Interviewer: What surface does this minibinder cover?

Designer: A broad patch of helices, strands and loops on a cyanobacterial 3-oxoacyl-[acyl-carrier protein] reductase, an enzyme of fatty acid synthesis. The binder rests its first helix on the patch and pairs its first strand with a target strand. Every structure and binding outcome here is computed, and none is measured.

Interviewer: The target sequence is: MKILENKVALVTGGTSGIGKTTAIAFSNAGSKVVLSGRREQEGEETADLIRRSGGESLFVRSDVSSEAEVKALIEKTVEQYGRLDCAFNAGIEPPLKPLHEQSVEDFDKLMAINVRGVFLCMKYEIQQMLTQGGGVIVNNSSMGGLIAFPGNSPYHASKHAVMGLTRSAALDYAKQNVRINAVNPGMIDTDMMDRLAHGNPEQITASNEASSSTIRSS

The 63-residue starting binder is: MLTEKEKEARENAIAYVLFVFSGKPFKSVDDFKKFKGISVINYPIDPDNPDEILPFEVEVPFD

Co-folded model of the target and the binder:
């Protein structure tokens, strides 16, 4: 049996980048895949590729910054495949630009997609999963959600906000069998590890050990 | 565009998501050490102590 056999997976932000490749990988792993995004041609091409390879897929055009469209996306997922087991939520990465040159319009658009969009997706994914007795959500953040790099401060702020949503919701819903996790691609080298530990490799090692063994009531 | 390490990190992020979506339980951070180039946040219920949360926040650098 394939690892995701009999699962229904939703990929938001699935028309390009990590979302597109993730949607294809989920189908290869045996799941039925709903993918969403604003770019209809790219989305339909991905869904067609999955179907021609023998998978089941539905593309739903959706702007994640719109509550009505996110609610409809979850409804269409359930209408088509009967349930929602797994959700992967991805955002956008804008071009580099110095903070003092960032327009308010670009800032607002980024926050609406990367922050409000993830919140809205989680809201309706969780609502559906609670009716089913559980589910799993993974939010795609970035190392820029944990540390910072020059030239992209609004993007880093948006990914830090995703980490805040993830950590808090994970605590809120764990006992209701809704698992909420994040992945942060981009741990490239030891410099990133040093910045996480504020320049102390022993602190990184101790933090990892504490995380792996800690059972705490906060 | 993406460097070879960035491509590998993306592939490992996808592999991590597949592992999490499979619903297979994990017992320690060792289950995640194969996913090089990512950091992950997991807040599972402790299977032996269901009133407790066993959080895993794991950084997995390249070797």
């Amino acid at each position: 049996m394939k690892i995701l056999e009999n699962k229904v997976a939703l990929v938001t932000g699935g028309t390009s980048g990590i979302g597109k490749t993730t949607a294809i990988a989920f189908s290869n792993a045996g799941s039925k895949v709903v993918l969403s995004g604003r770019r209809e041609q790219e989305g339909e091409e991905t869904a067609d590729l999955i179907r021609r390879s023998g998978g089941e897929s539905l593309f739903v055009r959706s702007d994640v910054s719109s509550e009505a469209e996110v609610k409809a996306l979850i409804e269409k997922t359930v209408e088509q495949y009967g349930r929602l087991d797994c959700a992967f939520n991805a955002g956008i990465e804008p071009p580099l630009k110095p903070l003092h040159e960032q327009s308010v319009e670009d800032f607002d658009k980024l926050m609406a997609i990367n922050v409000r969009g993830v919140f809205l997706c989680m809201k309706y994914e969780i609502q559906q999963m609670l009716t089913q007795g559980g589910g799993v959500i993974v939010n795609n953040s970035s190392m820029g959600g944990l540390i910072a790099f020059p030239g992209n401060s609004p993007y880093h702020a948006s990914k830090h906000a995703v980490m805040g949503l993830t950590r808090s919701a994970a605590l809120d819903y764990a006992k209701q069998n809704v698992r909420i996790n994040a992945v942060n691609p981009g741990m490239i080298d030891t410099d990133m590890m040093d910045r996480l530990a504020h320049g102390n490799p022993e602190q990184i090692t101790a933090s990892n050990e504490a995380s792996s063994s800690t059972i705490r009531s906060s | 565009m993406l460097t070879e390490k960035e491509k590998e990190a993306r592939e490992n992020a996808i592999a991590y998501v597949l592992f999490v979506f499979s619903g297979k339980p994990f017992k320690s951070v060792d289950d995640f050490k194969k996913f090089k180039g990512i950091s992950v946040i997991n807040y599972p219920i402790d299977p032996d102590n269901p009133d407790e949360i066993l959080p895993f926040e794991v950084e997995v650098p390249f070797d």

Take E6→L and F21→W in the binder's first helix, with S39→T in its first strand. E6 grazes target I188, F21 sits among target L4, F26, F88 and V136, and S39 hydrogen-bonds to target N184. Does predicted binding stay intact?

Designer: No, it is impaired, and no reliable pose emerges. Tryptophan may overfill that hydrophobic pocket, but any of the three could be responsible.

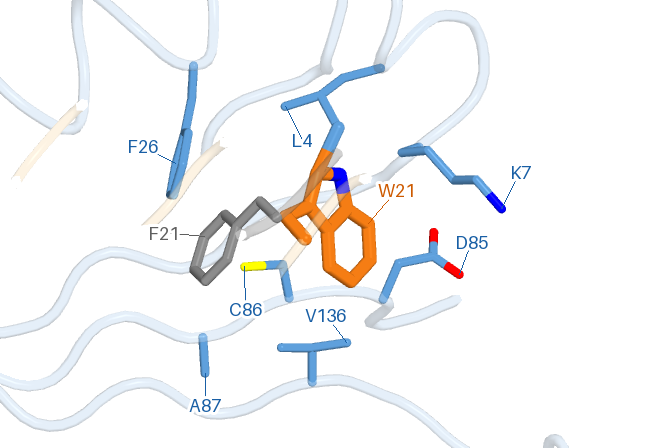
F21→W near target L4, F26 and V136, with the old side chain gray, the new one orange and target residues blue. In every panel, a dashed line is a polar contact in that particular model; the text goes by what most predictions agree on, which may be fewer bonds.

Interviewer: Is a variant with F21→Y, Y43→W and F56→L predicted to bind better? Y43, in the first strand, lies against target A170 and L171; F56, in the second, has no lasting contact.

Designer: No, worse, again without a dependable pose. Burying a hydroxyl at 21 or adding bulk at 43 could each be costly.

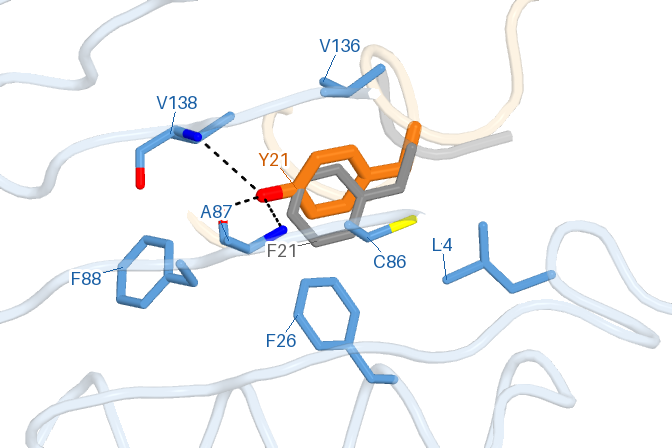
F21→Y among target L4, F26, F88 and V138.

Interviewer: How would you classify A13→F with D51→N? Helix residue A13 touches target P185, and the backbone of loop residue D51 bonds to target K175.

Designer: Predicted binding decreases. F13 reaches target I18, F88 and V183, but the pose shifts, binder V17 leaves target V138, and N51 has no stable contact. The ring may wedge the helix out of place.

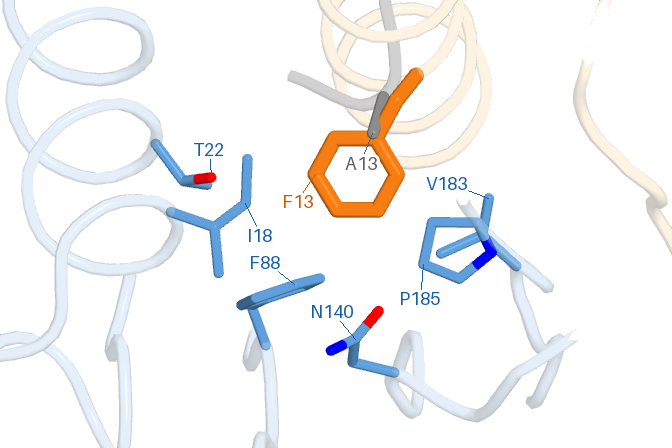
A13→F beside target I18, F88 and V183.

Interviewer: Should I prioritize V17→Y with E57→I? V17 nestles against target F26, F88 and V138, while E57, in the second strand, forms a salt bridge with target R167.

Designer: No, predicted binding falls sharply, with no trustworthy pose. Crowding a snug site and removing a charge pair are both plausible causes.

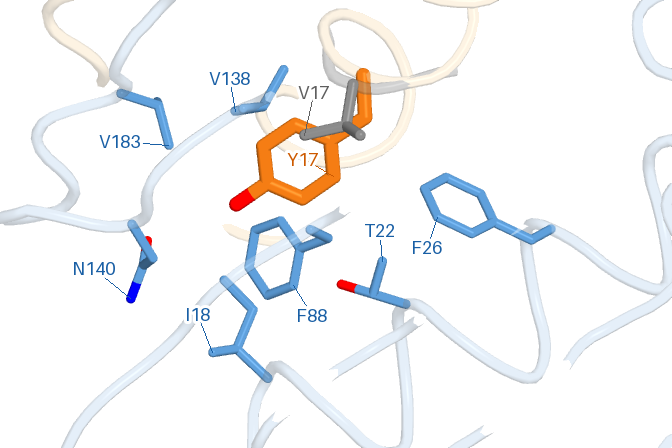
V17→Y near target F26, F88 and V138.

Interviewer: G37 opens the first strand, bonding backbone to backbone with target G186 and M187. Do G37→W and Y43→M preserve binding?

Designer: No, they are predicted to weaken it, and the complex is uncertain. Tryptophan may not fit where glycine lets the backbones meet, and methionine removes the ring beside target L171.

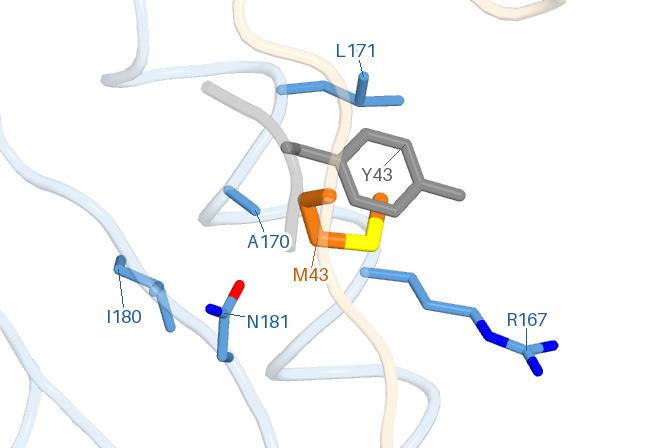
Y43→M near target A170 and L171.

Interviewer: Helix residue R10 leans on target I18, and E57 pairs with target R167. Do R10→E and E57→R make a better binder?

Designer: No, it is predicted worse. E10 keeps the I18 contact, but R57 puts a positive charge near R167, and binder I41 and Y43 lose packing nearby. Repulsion is the likely explanation.

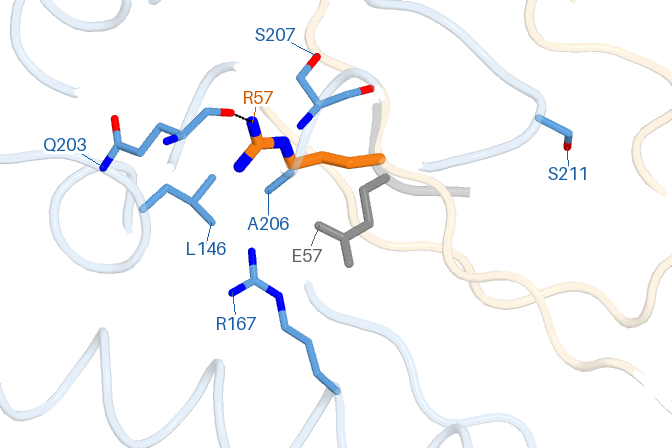
E57→R near target R167 and S207.

Interviewer: Classify A9→L with V40→L. A9 in the helix brushes target G186; V40 in the first strand skims target A182 through N184.

Designer: Computed binding is decreased. L9 presses on target P185 and G186, L40 adds nothing, and binder G37 loses its bond to G186. Leucine at 9 may crowd that loop.

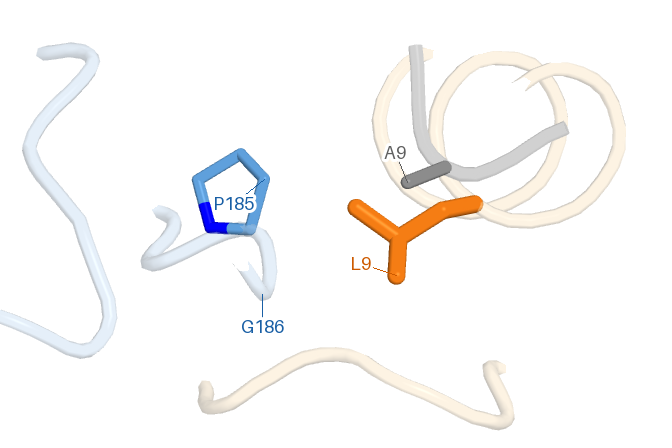
A9→L beside target P185 and G186.

Interviewer: Are R10→M and Y16→V worth making? These helix residues rest on target I18 and V183, respectively.

Designer: No, expected binding drops steeply, and the binder finds no convincing placement. Valine may be too short to replace the tyrosine's packing, though neither mutation appears alone.

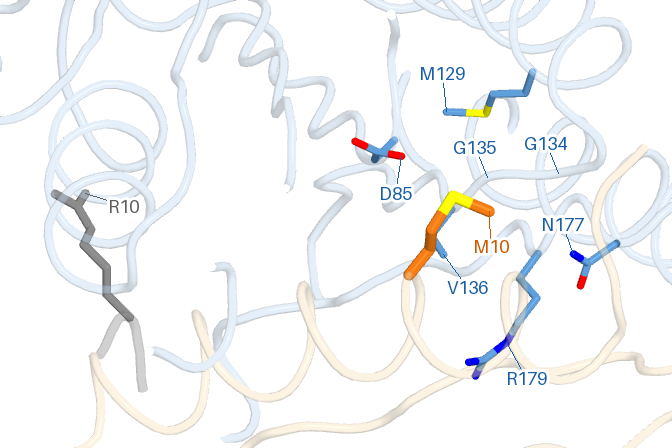
R10→M, with the variant laid onto the earlier design's pose and target D85, V136 and R179 drawn.

Interviewer: Does binding survive K5→R and P55→V? Helix residue K5 touches target I188, and P55 in the second strand just reaches target T214.

Designer: Yes, and it is predicted to improve. R5 forms a salt bridge with target D189, V55 packs against target I215, and binder E52 pairs with target R216. Arginine's reach and valine's preference for strands could both help. This variant becomes the current lead.

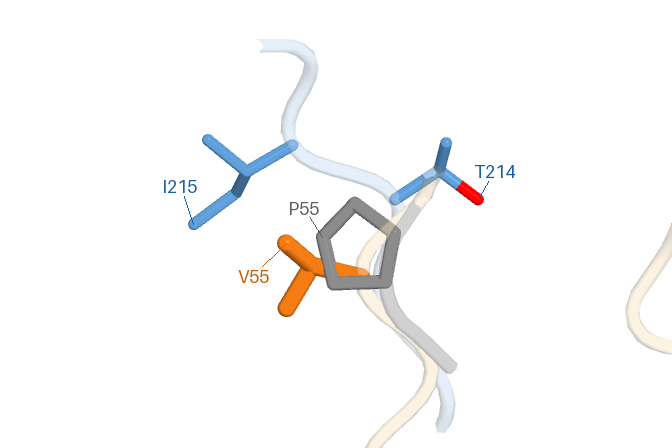
P55→V beside target T214 and I215.

Interviewer: In that lead, E6 touches target M192 and pairs with target R195, while F21 still occupies its pocket. Do E6→M and F21→L bind better?

Designer: No, the prediction is worse. M6 touches target I188 but gives up the salt bridge, and L21 misses target A87 and V138. Leucine probably underfills the pocket, although the lost charge may matter too.

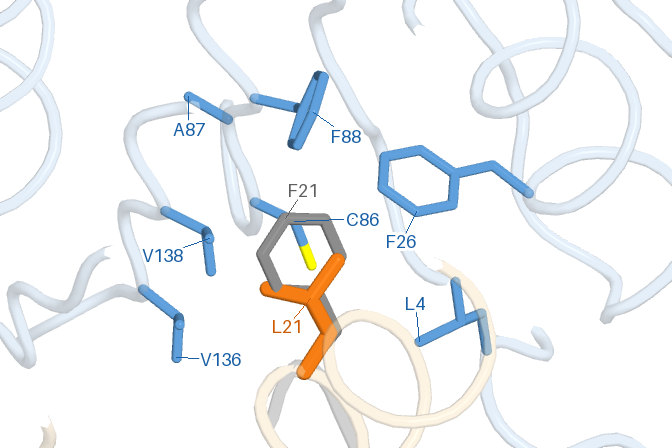
F21→L among target F26, A87, V136 and V138.

Interviewer: What is the effect of E8→K with A9→S? Helix residue E8 has no persistent contact, and A9 now grazes target P185.

Designer: Predicted binding is increased. S9 hydrogen-bonds to the backbone of target G186, while K8 stays clear of the target. A small hydroxyl seems to suit that loop, though lysine could help indirectly. Both join the current lead.

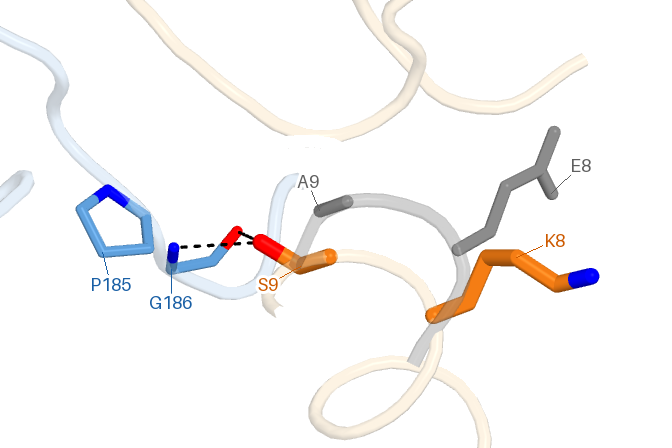
A9→S and E8→K, with target P185 and G186.

Interviewer: Should I prioritize S9→A with F56→P? S9 holds that bond, and F56 now lies against target S212.

Designer: No, modelled binding falls a long way. A9 touches G186 without bonding, and P56 loses steady contact. Since earlier leads tolerate alanine, I suspect proline also disturbs the second strand.

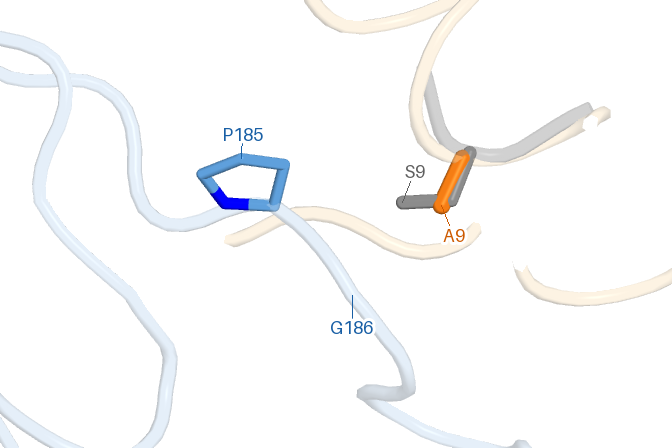
S9→A beside target P185 and G186.

Interviewer: Do S9→T, R10→W and D51→Y leave binding intact? S9 bonds to target G186, R10 meets target I18, and D51 now has a salt bridge to target K175 and backbone bonds to target S217.

Designer: No, it is predicted to be severely impaired. W10 spreads over target G17 and I18, but T9 only packs against P185, and Y51 hardly reaches K175. Extra bulk apparently cannot replace the lost polar contacts.

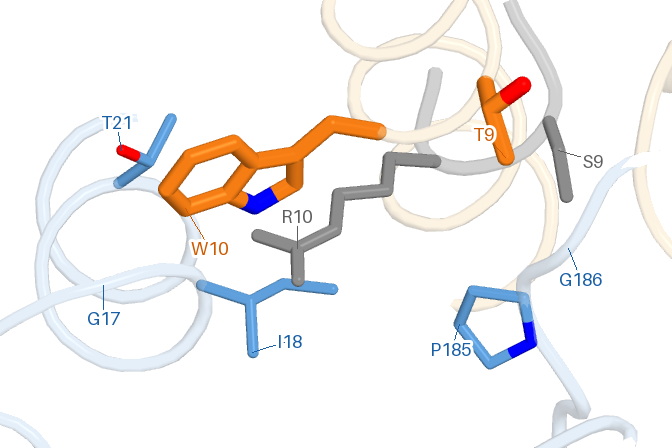
R10→W and S9→T near target G17, I18, P185 and G186.

Interviewer: Is A13→Y with F56→N the better binder? A13 lightly contacts target I18, V183 and P185, and F56 rests on target S212.

Designer: No, it is predicted worse. Y13 adds packing and a hydrogen bond to target N184's backbone, yet binder S9 loses its bond, and N56 only skims target S211. As with phenylalanine, a ring at 13 may disturb its neighbors.

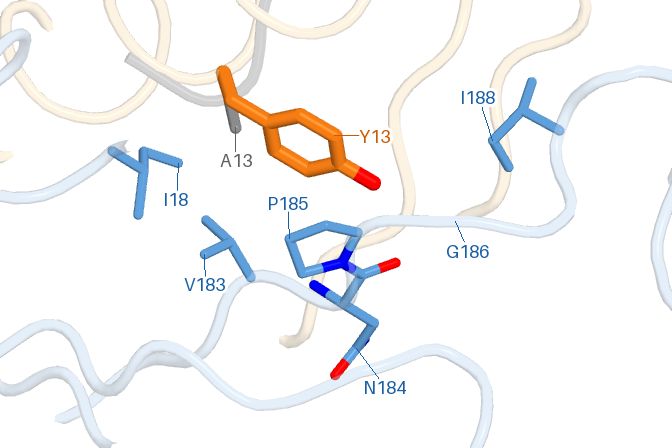
A13→Y beside target V183, N184 and P185.

Interviewer: Classify Y43→D with I45→F, both in the first strand. Y43 covers target R167, A170 and L171, and I45 touches target A174.

Designer: Predicted binding is greatly decreased. D43 makes a salt bridge with target R179, and F45 turns toward that residue too. Both abandon the target helix, suggesting that its hydrophobic face is worth more than the new charge pair.

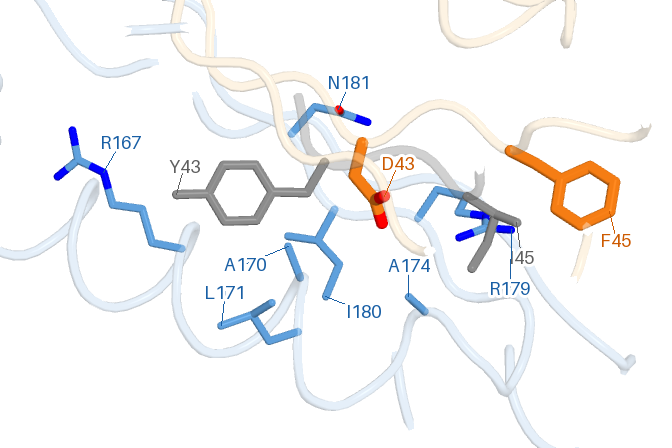
Y43→D and I45→F near target A170, L171, A174 and R179.

Interviewer: Should I make P25→V, P44→Q and V55→P? Loop residue P25 has no regular contact, and P44 in the first strand grazes target R179. V55 bonds to target S213's backbone and packs against target I215.

Designer: Yes, predicted binding rises. Q44 hydrogen-bonds and packs with R179, binder V20 gains target V138 and R179, and F21 regains target F88. Neither V25 nor P55 makes steady contact. Glutamine is a plausible contributor, and valine at 55 proves dispensable here. All three carry into the current lead.

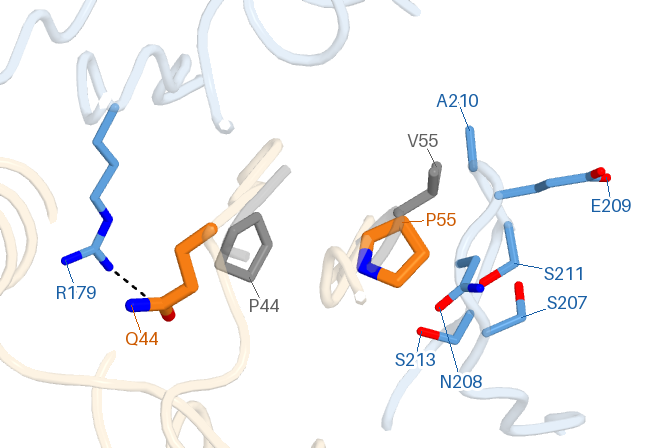
V55→P and P44→Q, with target R179, S211 and S213.

Interviewer: Is binding preserved with F21→Y and N42→D? F21 fills its pocket, and N42 in the first strand hydrogen-bonds to target R179 and N181.

Designer: No, it is predicted to weaken. Y21 bonds to the backbone of target A87 and F88, and D42 forms a salt bridge with R179. However, Y21 stops packing against F88, and binder V20 leaves target V138. The new polar contacts may come at the expense of fit.

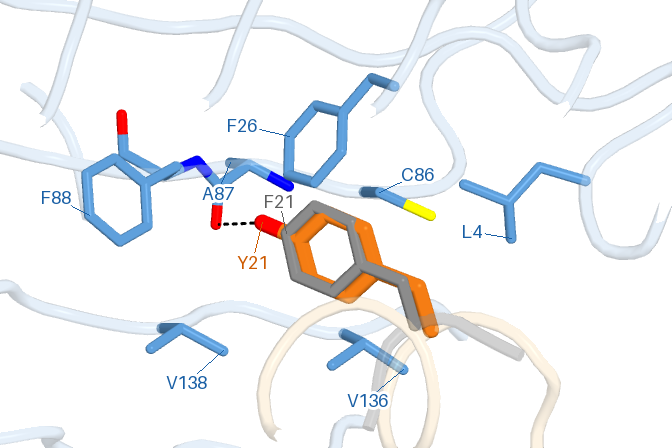
F21→Y among target F26, A87, F88 and V138.

Interviewer: Do E59→F and P61→K give a better binder? E59, in the second strand, touches target L196 and bonds to target T214 and I215. Loop residue P61 lies on target M193.

Designer: No, it is predicted far worse. F59 reaches target M143, L146 and I188, K61 also meets I188, and the pose shifts. Binder Y16 and S39 lose hydrogen bonds, so the new packing may pull the binder out of alignment.

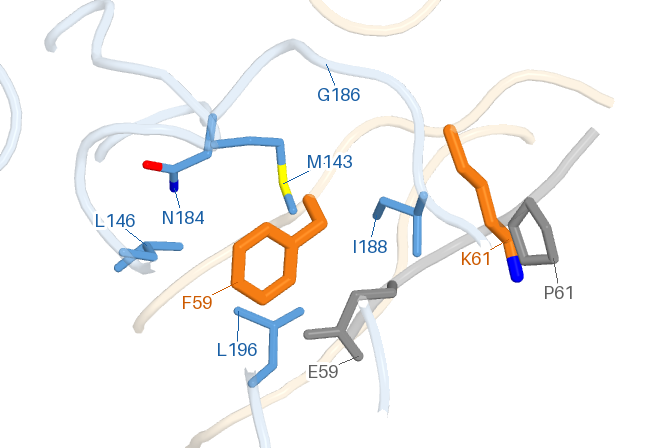
E59→F and P61→K near target M143, L146 and I188, with the old binder laid onto the new pose.

Interviewer: Which design is best overall?

Designer: The one carrying K5→R, E8→K, A9→S, P25→V and P44→Q, with proline restored at 55. It is predicted to bind far better than the start, with a confidently modelled interface.

Its sequence is: MLTEREKKSRENAIAYVLFVFSGKVFKSVDDFKKFKGISVINYQIDPDNPDEILPFEVEVPFD

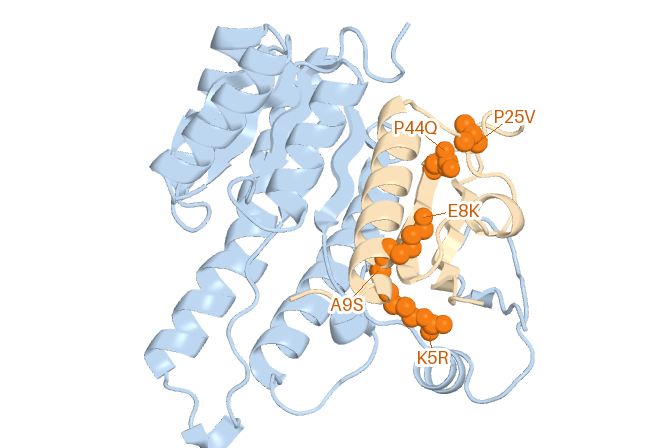
The whole final complex, with the target pale blue, the binder pale orange and side chains that differ from the start as orange spheres.

Interviewer: So what does this target want from a binder?

Designer: The predictions favor closely fitted hydrophobic side chains on the first helix: binder V17 and F21 in the pocket around target F26, F88 and V138, with Y16 over target V183. They favor a small residue at binder position 13, and serine at 9 to bond with target G186.

Along the first strand, they favor backbone pairing through binder S39 and I41, with Y43 and I45 covering target A170, L171 and A174. Neutral polar N42 and Q44 suit target R179. On the second strand, binder E57 supplies a negative charge for target R167, and E59 bonds to target T214 and I215.

They disfavor rings at binder positions 13, 17 and 59, a positive charge facing target R167, and trading the packing at 21 or 43 for polar contacts. Because the mutations come in groups, each preference is an inference, but added contacts repeatedly fail to help when established ones are lost.